Engineer: A tryptophan on a helix marks this site on the Mth938-like domain-containing protein from Betaproteobacteria. The target sequence is: MKLQLDRPDGLNTFTAYGEGYVSVNGIRHSCNLAVLPERLIPDWTQATFDTLRVEDFAWLASLDAEIILLGTGNRLRFPTPDLMRPLAQAQKGLEVMDLPAACRTYNVLIGEGRKVAAGLLLA

The binder is a nanobody, numbered sequentially along its chain, and it starts as: QVQLQESGGGLVQAGGSLRLSCAASGSTSSIFFMGWYRQAPGKEREFVAAIYRIGITSYADSVKGRFTISRDNAKNTVYLQMNSLKPEDTAVYYCAVKDLDSPGEKYWGQGTQVTVSS

Here is the predicted structure of the unmutated complex.
Amino acid sequence: MKLQLDRPDGLNTFTAYGEGYVSVNGIRHSCNLAVLPERLIPDWTQATFDTLRVEDFAWLASLDAEIILLGTGNRLRFPTPDLMRPLAQAQKGLEVMDLPAACRTYNVLIGEGRKVAAGLLLA
Amino acid sequence: QVQLQESGGGLVQAGGSLRLSCAASGSTSSIFFMGWYRQAPGKEREFVAAIYRIGITSYADSVKGRFTISRDNAKNTVYLQMNSLKPEDTAVYYCAVKDLDSPGEKYWGQGTQVTVSS
């Protein structure tokens, strides 16, 4: 799926997604990817959804963002409350959604000037 | 590149206490995790305790209630207070840090020996 966007001033935005990939600023990525307005972090976790640990969420909570999107791949899945505690402790919003929704929501929030980061699982 | 310097190891009798220190220098601004691992002879390196940038601490079950991790952000230094030491705590203790940019990678110190005699 290609995303139609006005070109932002040097900020990272999703430009496409599909089976096993996302594209940021026209560049395709096939790994678990974390996306912030001014940086990309490939392989932010080696976990699948079912092997996510508290440390993965503590890492997300440490990012320079107020809103954290967790993209759970090709279907929506919810982490247990114990896993999500680091985000609550850091007073950050956590929104859990599938990969297509995470890409679209990220782009909307960037366009609104929000401090957002997306942690994506591709499967 | 980050450099780690451990100190505070030594020989202690069972029931005694030690305090380990690990000072980080170099590229420290993106460190999100500072922690301790240990390796006894013939065993794999195992997690002991960690403190995250956001202030959350984590402990292995075998050390809960006996060990306390803390951090001095101004000095980029993490401390492990080890109380009620047991012979099974004997190991080389390694400081480790993880960086926000490469969260799957650990940067290791050289280790400090802790020996607990019975």
């Amino acid at each position: 799926m290609k995303l139609q966007l006005d070109r932002p001033d040097g900020l990272n935005t999703f430009t496409a997604y599909g089976e096993g990939y996302v594209s940021v600023n026209g560049i395709r990525h096939s790994c678990n990817l974390a996306v912030l307005p001014e940086r990309l972090i490939p392989d932010w976790t080696q976990a699948t959804f079912d092997t996510l640990r508290v440390e993965d969420f503590a890492w997300l909570a440490s990012l320079d963002a107020e809103i954290i999107l967790l993209g759970t791949g090709n279907r929506l899945r919810f982490p247990t409350p114990d896993l999500m505690r680091p985000l609550a402790q850091a007073q950050k919003g956590l929104e859990v959604m599938d990969l297509p929704a995470a890409c679209r929501t990220y782009n909307v929030l960037i366009g609104e000037g929000r401090k957002v980061a997306a942690g994506l699982l591709l499967a | 590149q980050v450099q780690l310097q451990e100190s505070g190891g030594g020989l202690v009798q069972a029931g005694g206490s030690l305090r380990l220190s690990c000072a980080a220098s170099g590229s420290t601004s993106s460190i999100f995790f500072m922690g301790w691992y240990r390796q006894a002879p013939g065993k794999e390196r195992e997690f002991v305790a960690a403190i995250y940038r956001i202030g959350i601490t984590s402990y292995a079950d075998s050390v809960k209630g006996r060990f306390t991790i803390s951090r001095d952000n101004a000095k980029n230094t993490v401390y492990l207070q080890m109380n009620s030491l047991k012979p099974e705590d004997t190991a080389v203790y390694y400081c480790a840090v993880k960086d926000l940019d490469s969260p799957g990678e650990k940067y290791w110190g050289q280790g400090t020996q802790v020996t607990v005699s019975s």

How do they meet?

Analyst: The structures and binding changes here are a computational model's predictions, not observations. That tryptophan, target W59, is surrounded by binder F32, L100 and P103. Target E55 pairs with binder Y52 and K98, while binder I54 and I56 reach toward target P86.

Engineer: The first candidate is R53S/D101E. In CDR2, R53 grazes target S62, and in CDR3, D101 forms a salt bridge with target R39. Is this variant worth pursuing for binding?

Analyst: Not for binding; it's predicted to be about unchanged, so the parent sequence stays. S53 hydrogen-bonds to target S62 and E101 keeps the bridge, suggesting that either acid can reach R39.

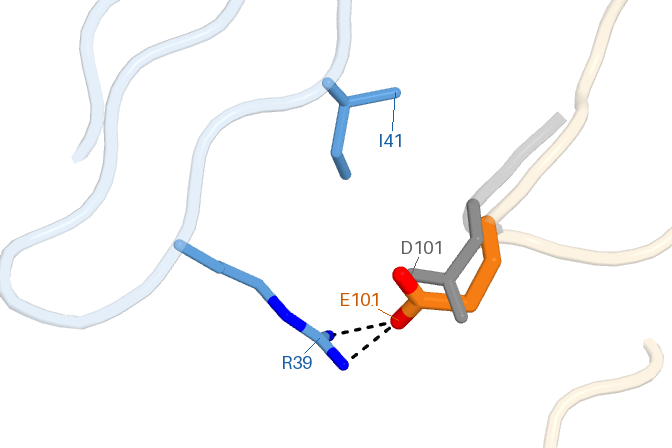
D101E beside target R39 and I41, with the old side chain gray, the new one orange and target residues blue. Dashes in these pictures mark polar contacts in a single prediction; a bond that most other predictions lack is treated as absent in the text.

Engineer: R53 has that light contact, while L100 in CDR3 rests against target W59 and S62 and makes a backbone hydrogen bond to W59. If R53K/L100F went into the binder, would the complex be more or less stable?

Analyst: Less stable, by prediction, and no reliable binding arrangement emerges. A rigid aromatic ring may fit poorly where leucine sits, but the two substitutions can't be judged separately.

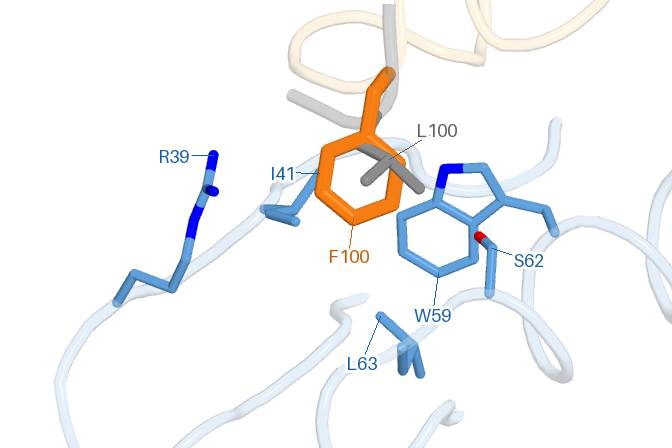
L100F with target R39, I41, W59, S62 and L63.

Engineer: F32 in CDR1 lies against target W59. Is F32R expected to increase affinity?

Analyst: No; a large decrease is expected, and the binder's placement becomes uncertain. The likely cost is trading a hydrophobic ring beside the tryptophan for a flexible, charged side chain that prefers water.

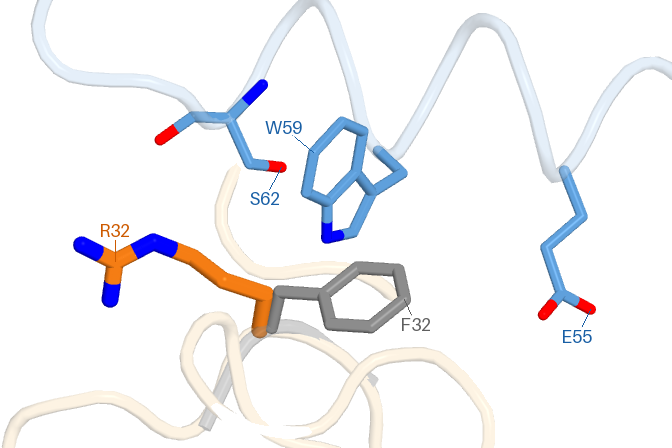
F32R overlaid on the parent pose, with target E55, W59 and S62.

Engineer: S30, also in CDR1, makes no lasting contact with the target. Is the S30D variant worth pursuing?

Analyst: Yes, it's predicted to bind better, and it becomes the parent sequence. D30 forms a salt bridge with target R39, although binder I56 loses touch with target Q89. An idle position gains a complementary charge, which probably outweighs that loss.

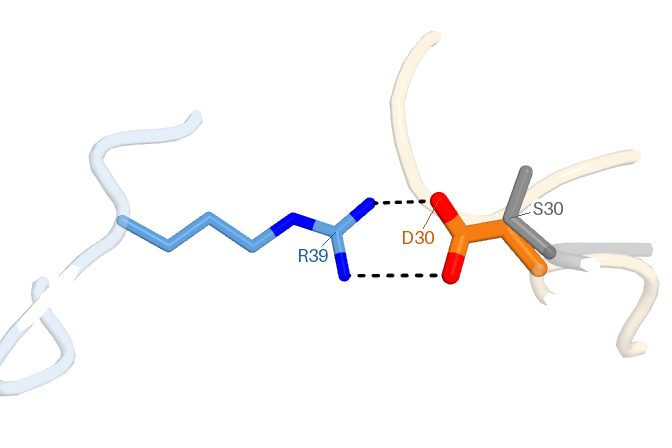
S30D with target R39.

Engineer: P103 in CDR3 nestles against target W44 and W59. With P103E, would the complex be more or less stable?

Analyst: Much less stable in the model, with no dependable pose to inspect. Proline offers the tryptophans a compact nonpolar ring and restrains the loop's backbone. Glutamate probably gives up both advantages while bringing a charge to an aromatic patch.

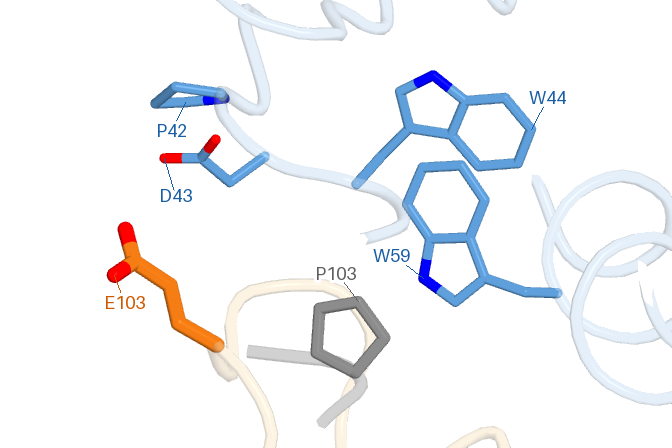
P103E overlaid on the parent pose, with target P42, D43, W44 and W59.

Engineer: K98 in CDR3 has a salt bridge with target E55. Is K98I expected to increase affinity?

Analyst: No; a decrease is expected. I98 makes no consistent target contact, the bridge from binder D30 to target R39 disappears, and binder I54 leaves target A58. Binder F32 now touches A58, and binder R53 and I54 touch target S62, but this packing apparently can't replace the charge pairing.

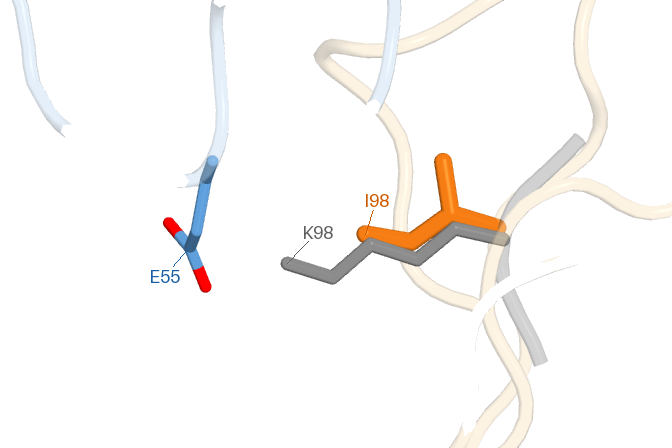
K98I with target E55.

Engineer: K98Y/P103N changes both the lysine paired with target E55 and the proline against target W44 and W59. Is that candidate worth pursuing?

Analyst: No, it's predicted to bind far worse, and its contacts can't be assigned with confidence. Tyrosine lacks the positive charge, and asparagine lacks proline's nonpolar ring. Both losses plausibly matter, given the earlier single substitutions, but their shares are unknown.

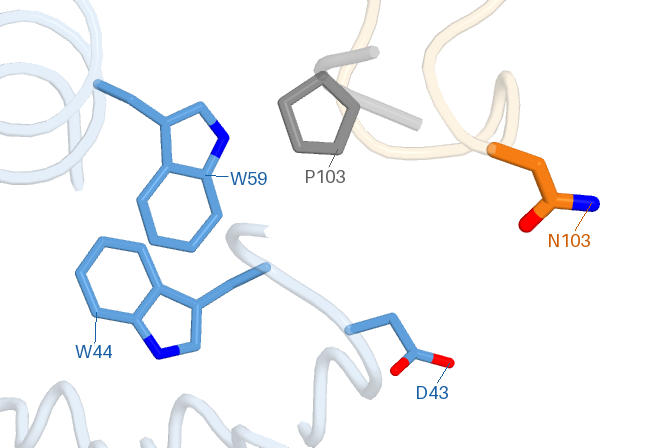
P103N overlaid on the parent pose, with target D43, W44 and W59.

Engineer: In the parent sequence, I54 in CDR2 touches target A58, A61 and P86. Would I54P make the complex more or less stable?

Analyst: About equally stable, as modelled, so it isn't kept. P54 touches target A61, S62 and A90, while binder R53 settles against S62 and binder I56 regains target Q89. This looks like an even exchange of packing on a surface that tolerates different nonpolar shapes.

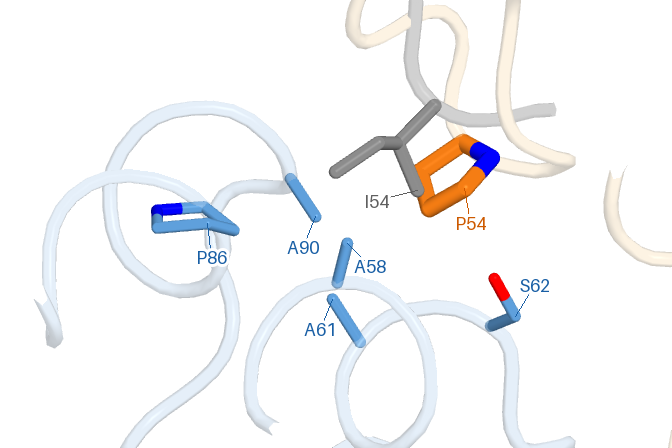
I54P with target A58, A61, S62, P86 and A90.

Engineer: Back to F32 and its contact with target W59. Is F32Q expected to increase affinity?

Analyst: No; a large decrease is expected, without a well-defined complex. Glutamine is neutral, so arginine's charge can't be the whole explanation at this position. Losing the phenyl ring is the likelier common cause.

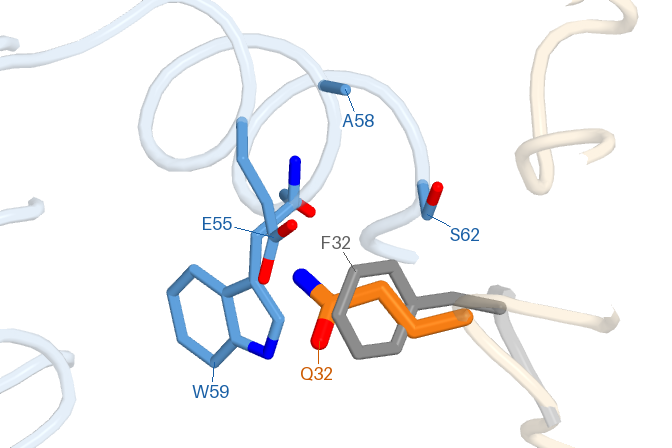
F32Q overlaid on the parent pose, with target E55, A58, W59 and S62.

Engineer: Y52 in CDR2 hydrogen-bonds to target E55 and leans on both E55 and A58. Is the Y52H variant worth pursuing?

Analyst: No, its computed binding is far worse, and its docking is unresolved. Histidine can form hydrogen bonds too, but it is shorter and probably can't reproduce tyrosine's reach and packing together.

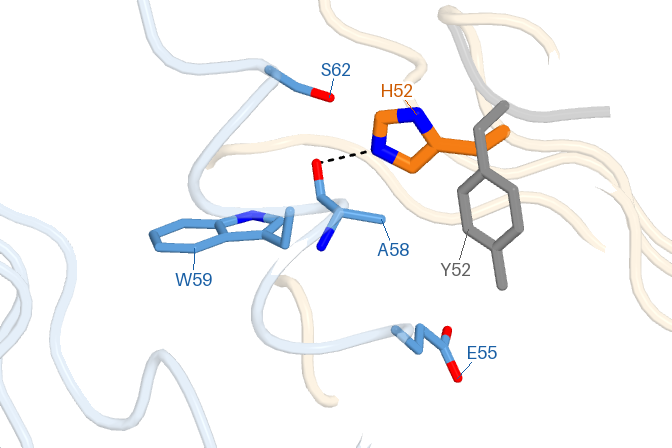
Y52H with target E55, A58, W59 and S62.

Engineer: I54 still sits against target A58, A61 and P86. If I54M went in, would the complex be more or less stable?

Analyst: Much more stable, by prediction, and I54M joins S30D in the parent sequence. M54 touches target A58, P86, Q89 and A90. Binder R53 also gains packing with target S62, and binder I56 with target R85 and Q89. The longer, unbranched methionine seems to fit across the helical surfaces in a way that isoleucine and proline don't, letting its neighbours settle too.

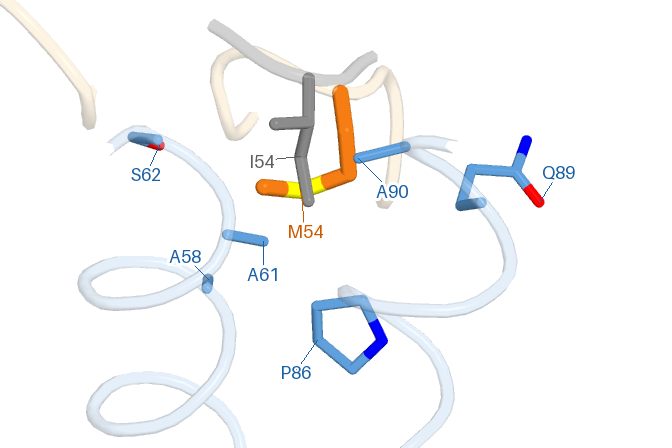
I54M with target A58, A61, S62, P86, Q89 and A90.

Engineer: K106 in CDR3 has no persistent target contact. Is K106L expected to increase affinity?

Analyst: No; essentially no change is expected, and the lysine stays. L106 doesn't engage the target either, so its added hydrophobicity presumably has nothing to work with.

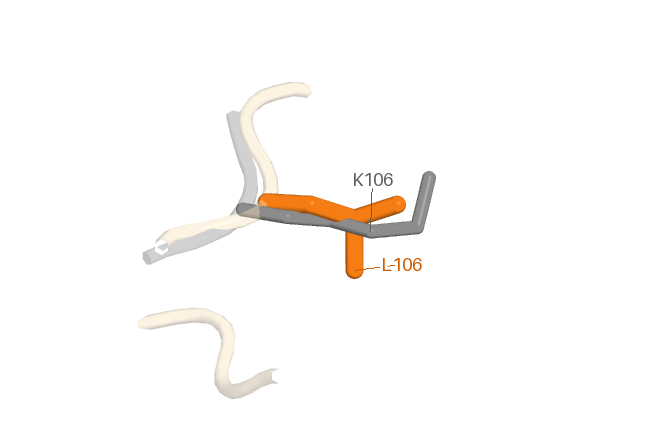
K106L, with no target residue near enough to draw.

Engineer: D99 in CDR3 only brushes target W59. Is the D99R variant worth pursuing?

Analyst: No, it's predicted to bind far worse. R99 finds no regular partner on the target. Binder M54 gains target S62 but loses P86 and Q89, and binder F32 loses a contact it has with target E55 in the parent sequence. The effect looks indirect: arginine's bulk or positive charge may disturb the loop and shift the binder.

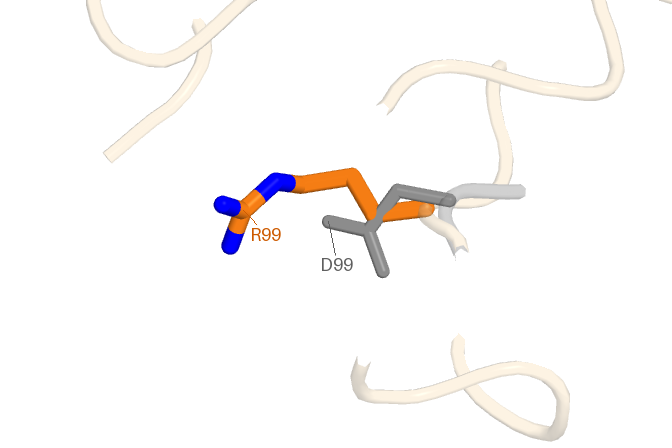
D99R, with no target residue close enough to show.

Engineer: F33 in CDR1 makes only glancing contact with target E55. Would F33I leave the complex more or less stable?

Analyst: Far less stable in the model, with no trustworthy placement. The target contacts don't explain this. The ring may support the binder's own loops, but that is conjecture.

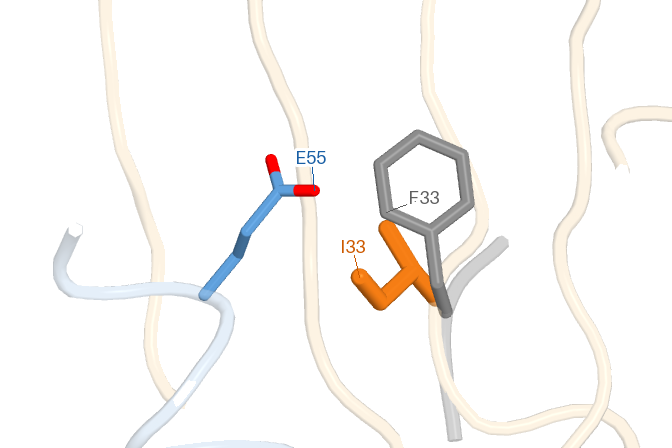
F33I with target E55.

Engineer: D99 skims target W59, and D101 at this stage only grazes target I41. Is D99I/D101E expected to increase affinity?

Analyst: Yes, an increase is expected, and both substitutions enter the parent sequence. E101 forms a salt bridge with target R39, while I99 has no sustained target contact. Glutamate's extra reach may help, but neither substitution is isolated, and D101E alongside R53S makes little difference in the starting design. Position 99 evidently can do without an acid, which points to arginine itself as the trouble in D99R.

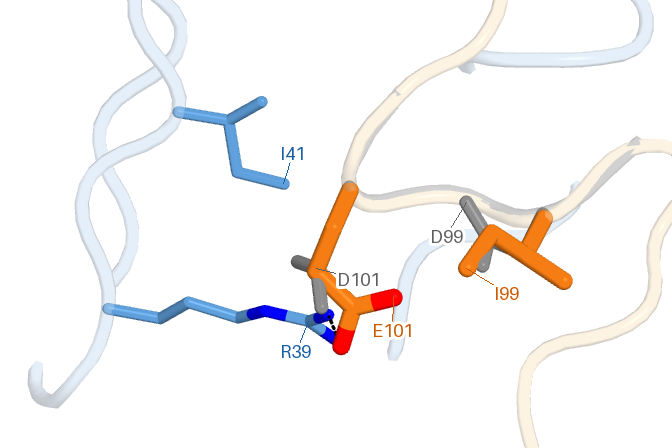
D99I/D101E with target R39 and I41.

Engineer: D30 bridges to target R39, and Y52 hydrogen-bonds to target E55 while contacting E55 and A58. Is the D30S/Y52W variant worth pursuing?

Analyst: No, modelled binding is far worse, and the geometry is uncertain. D30S undoes an earlier gain, while tryptophan is bulkier than tyrosine and lacks its hydroxyl. Either could contribute, so the whole loss can't be assigned to Y52W.

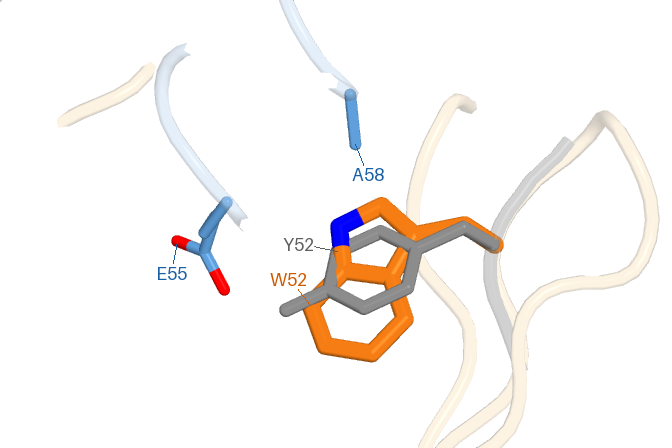
Y52W overlaid on the parent pose, with target E55 and A58.

Engineer: F32 now rests against target E55 and W59. Is F32L expected to increase affinity?

Analyst: No; a large decrease is expected, again without a convincing pose. Leucine is hydrophobic, yet it fares poorly like arginine and glutamine. That suggests the position needs phenylalanine's size and flat aromatic face.

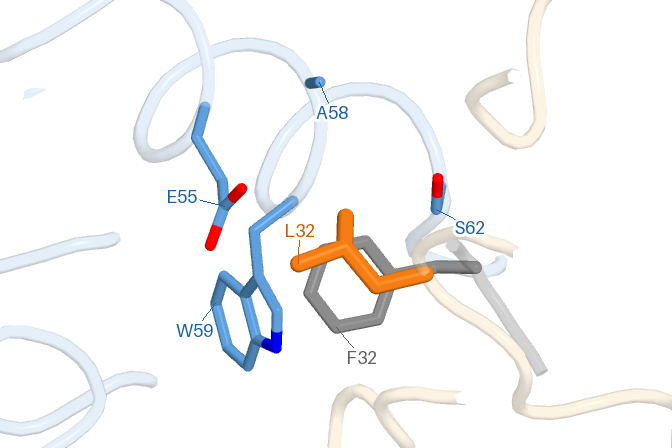
F32L overlaid on the parent pose, with target E55, A58, W59 and S62.

Engineer: Which design comes out best overall?

Analyst: The one carrying S30D/I54M/D99I/D101E. It is predicted to bind far better than the start, with a confidently modelled interface. Its sequence is: QVQLQESGGGLVQAGGSLRLSCAASGSTSDIFFMGWYRQAPGKEREFVAAIYRMGITSYADSVKGRFTISRDNAKNTVYLQMNSLKPEDTAVYYCAVKILESPGEKYWGQGTQVTVSS

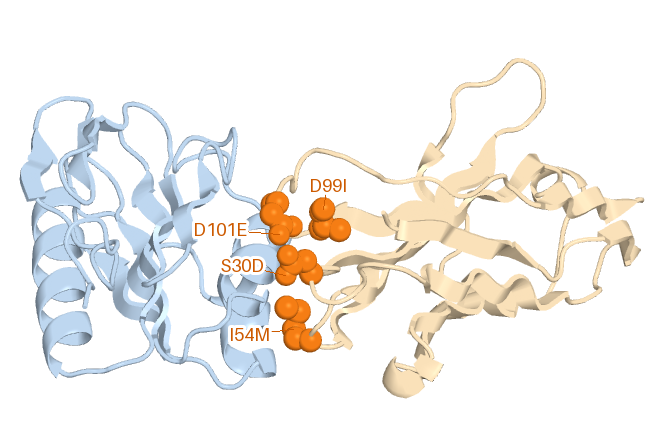
The whole final complex, with the target pale blue, the binder pale orange and side chains that differ from the start as orange spheres.

Engineer: So what does this target want from a binder?

Analyst: The predictions favor closely fitted nonpolar groups around target W59: an aromatic F32, a proline at 103 that also meets target W44, and probably leucine at 100, whose backbone hydrogen-bonds to W59. At target E55, they favor a hydrogen bond from binder Y52 and a positive charge at binder position 98. Target R39 suits acids at binder positions 30 and 101, with the cleaner evidence for D30. Across target A58, P86, Q89 and A90, they favor a long, flexible methionine at binder position 54, flanked by R53 and I56.

They argue against polar replacements for binder F32 or P103, leucine at 32, histidine at 52 and removing the charge at 98. Hydrophobicity at a position like 106, away from the target, brings no predicted gain. Light contact doesn't make a position safe to change, either: the predictions favor keeping binder F33 and keeping arginine out of position 99.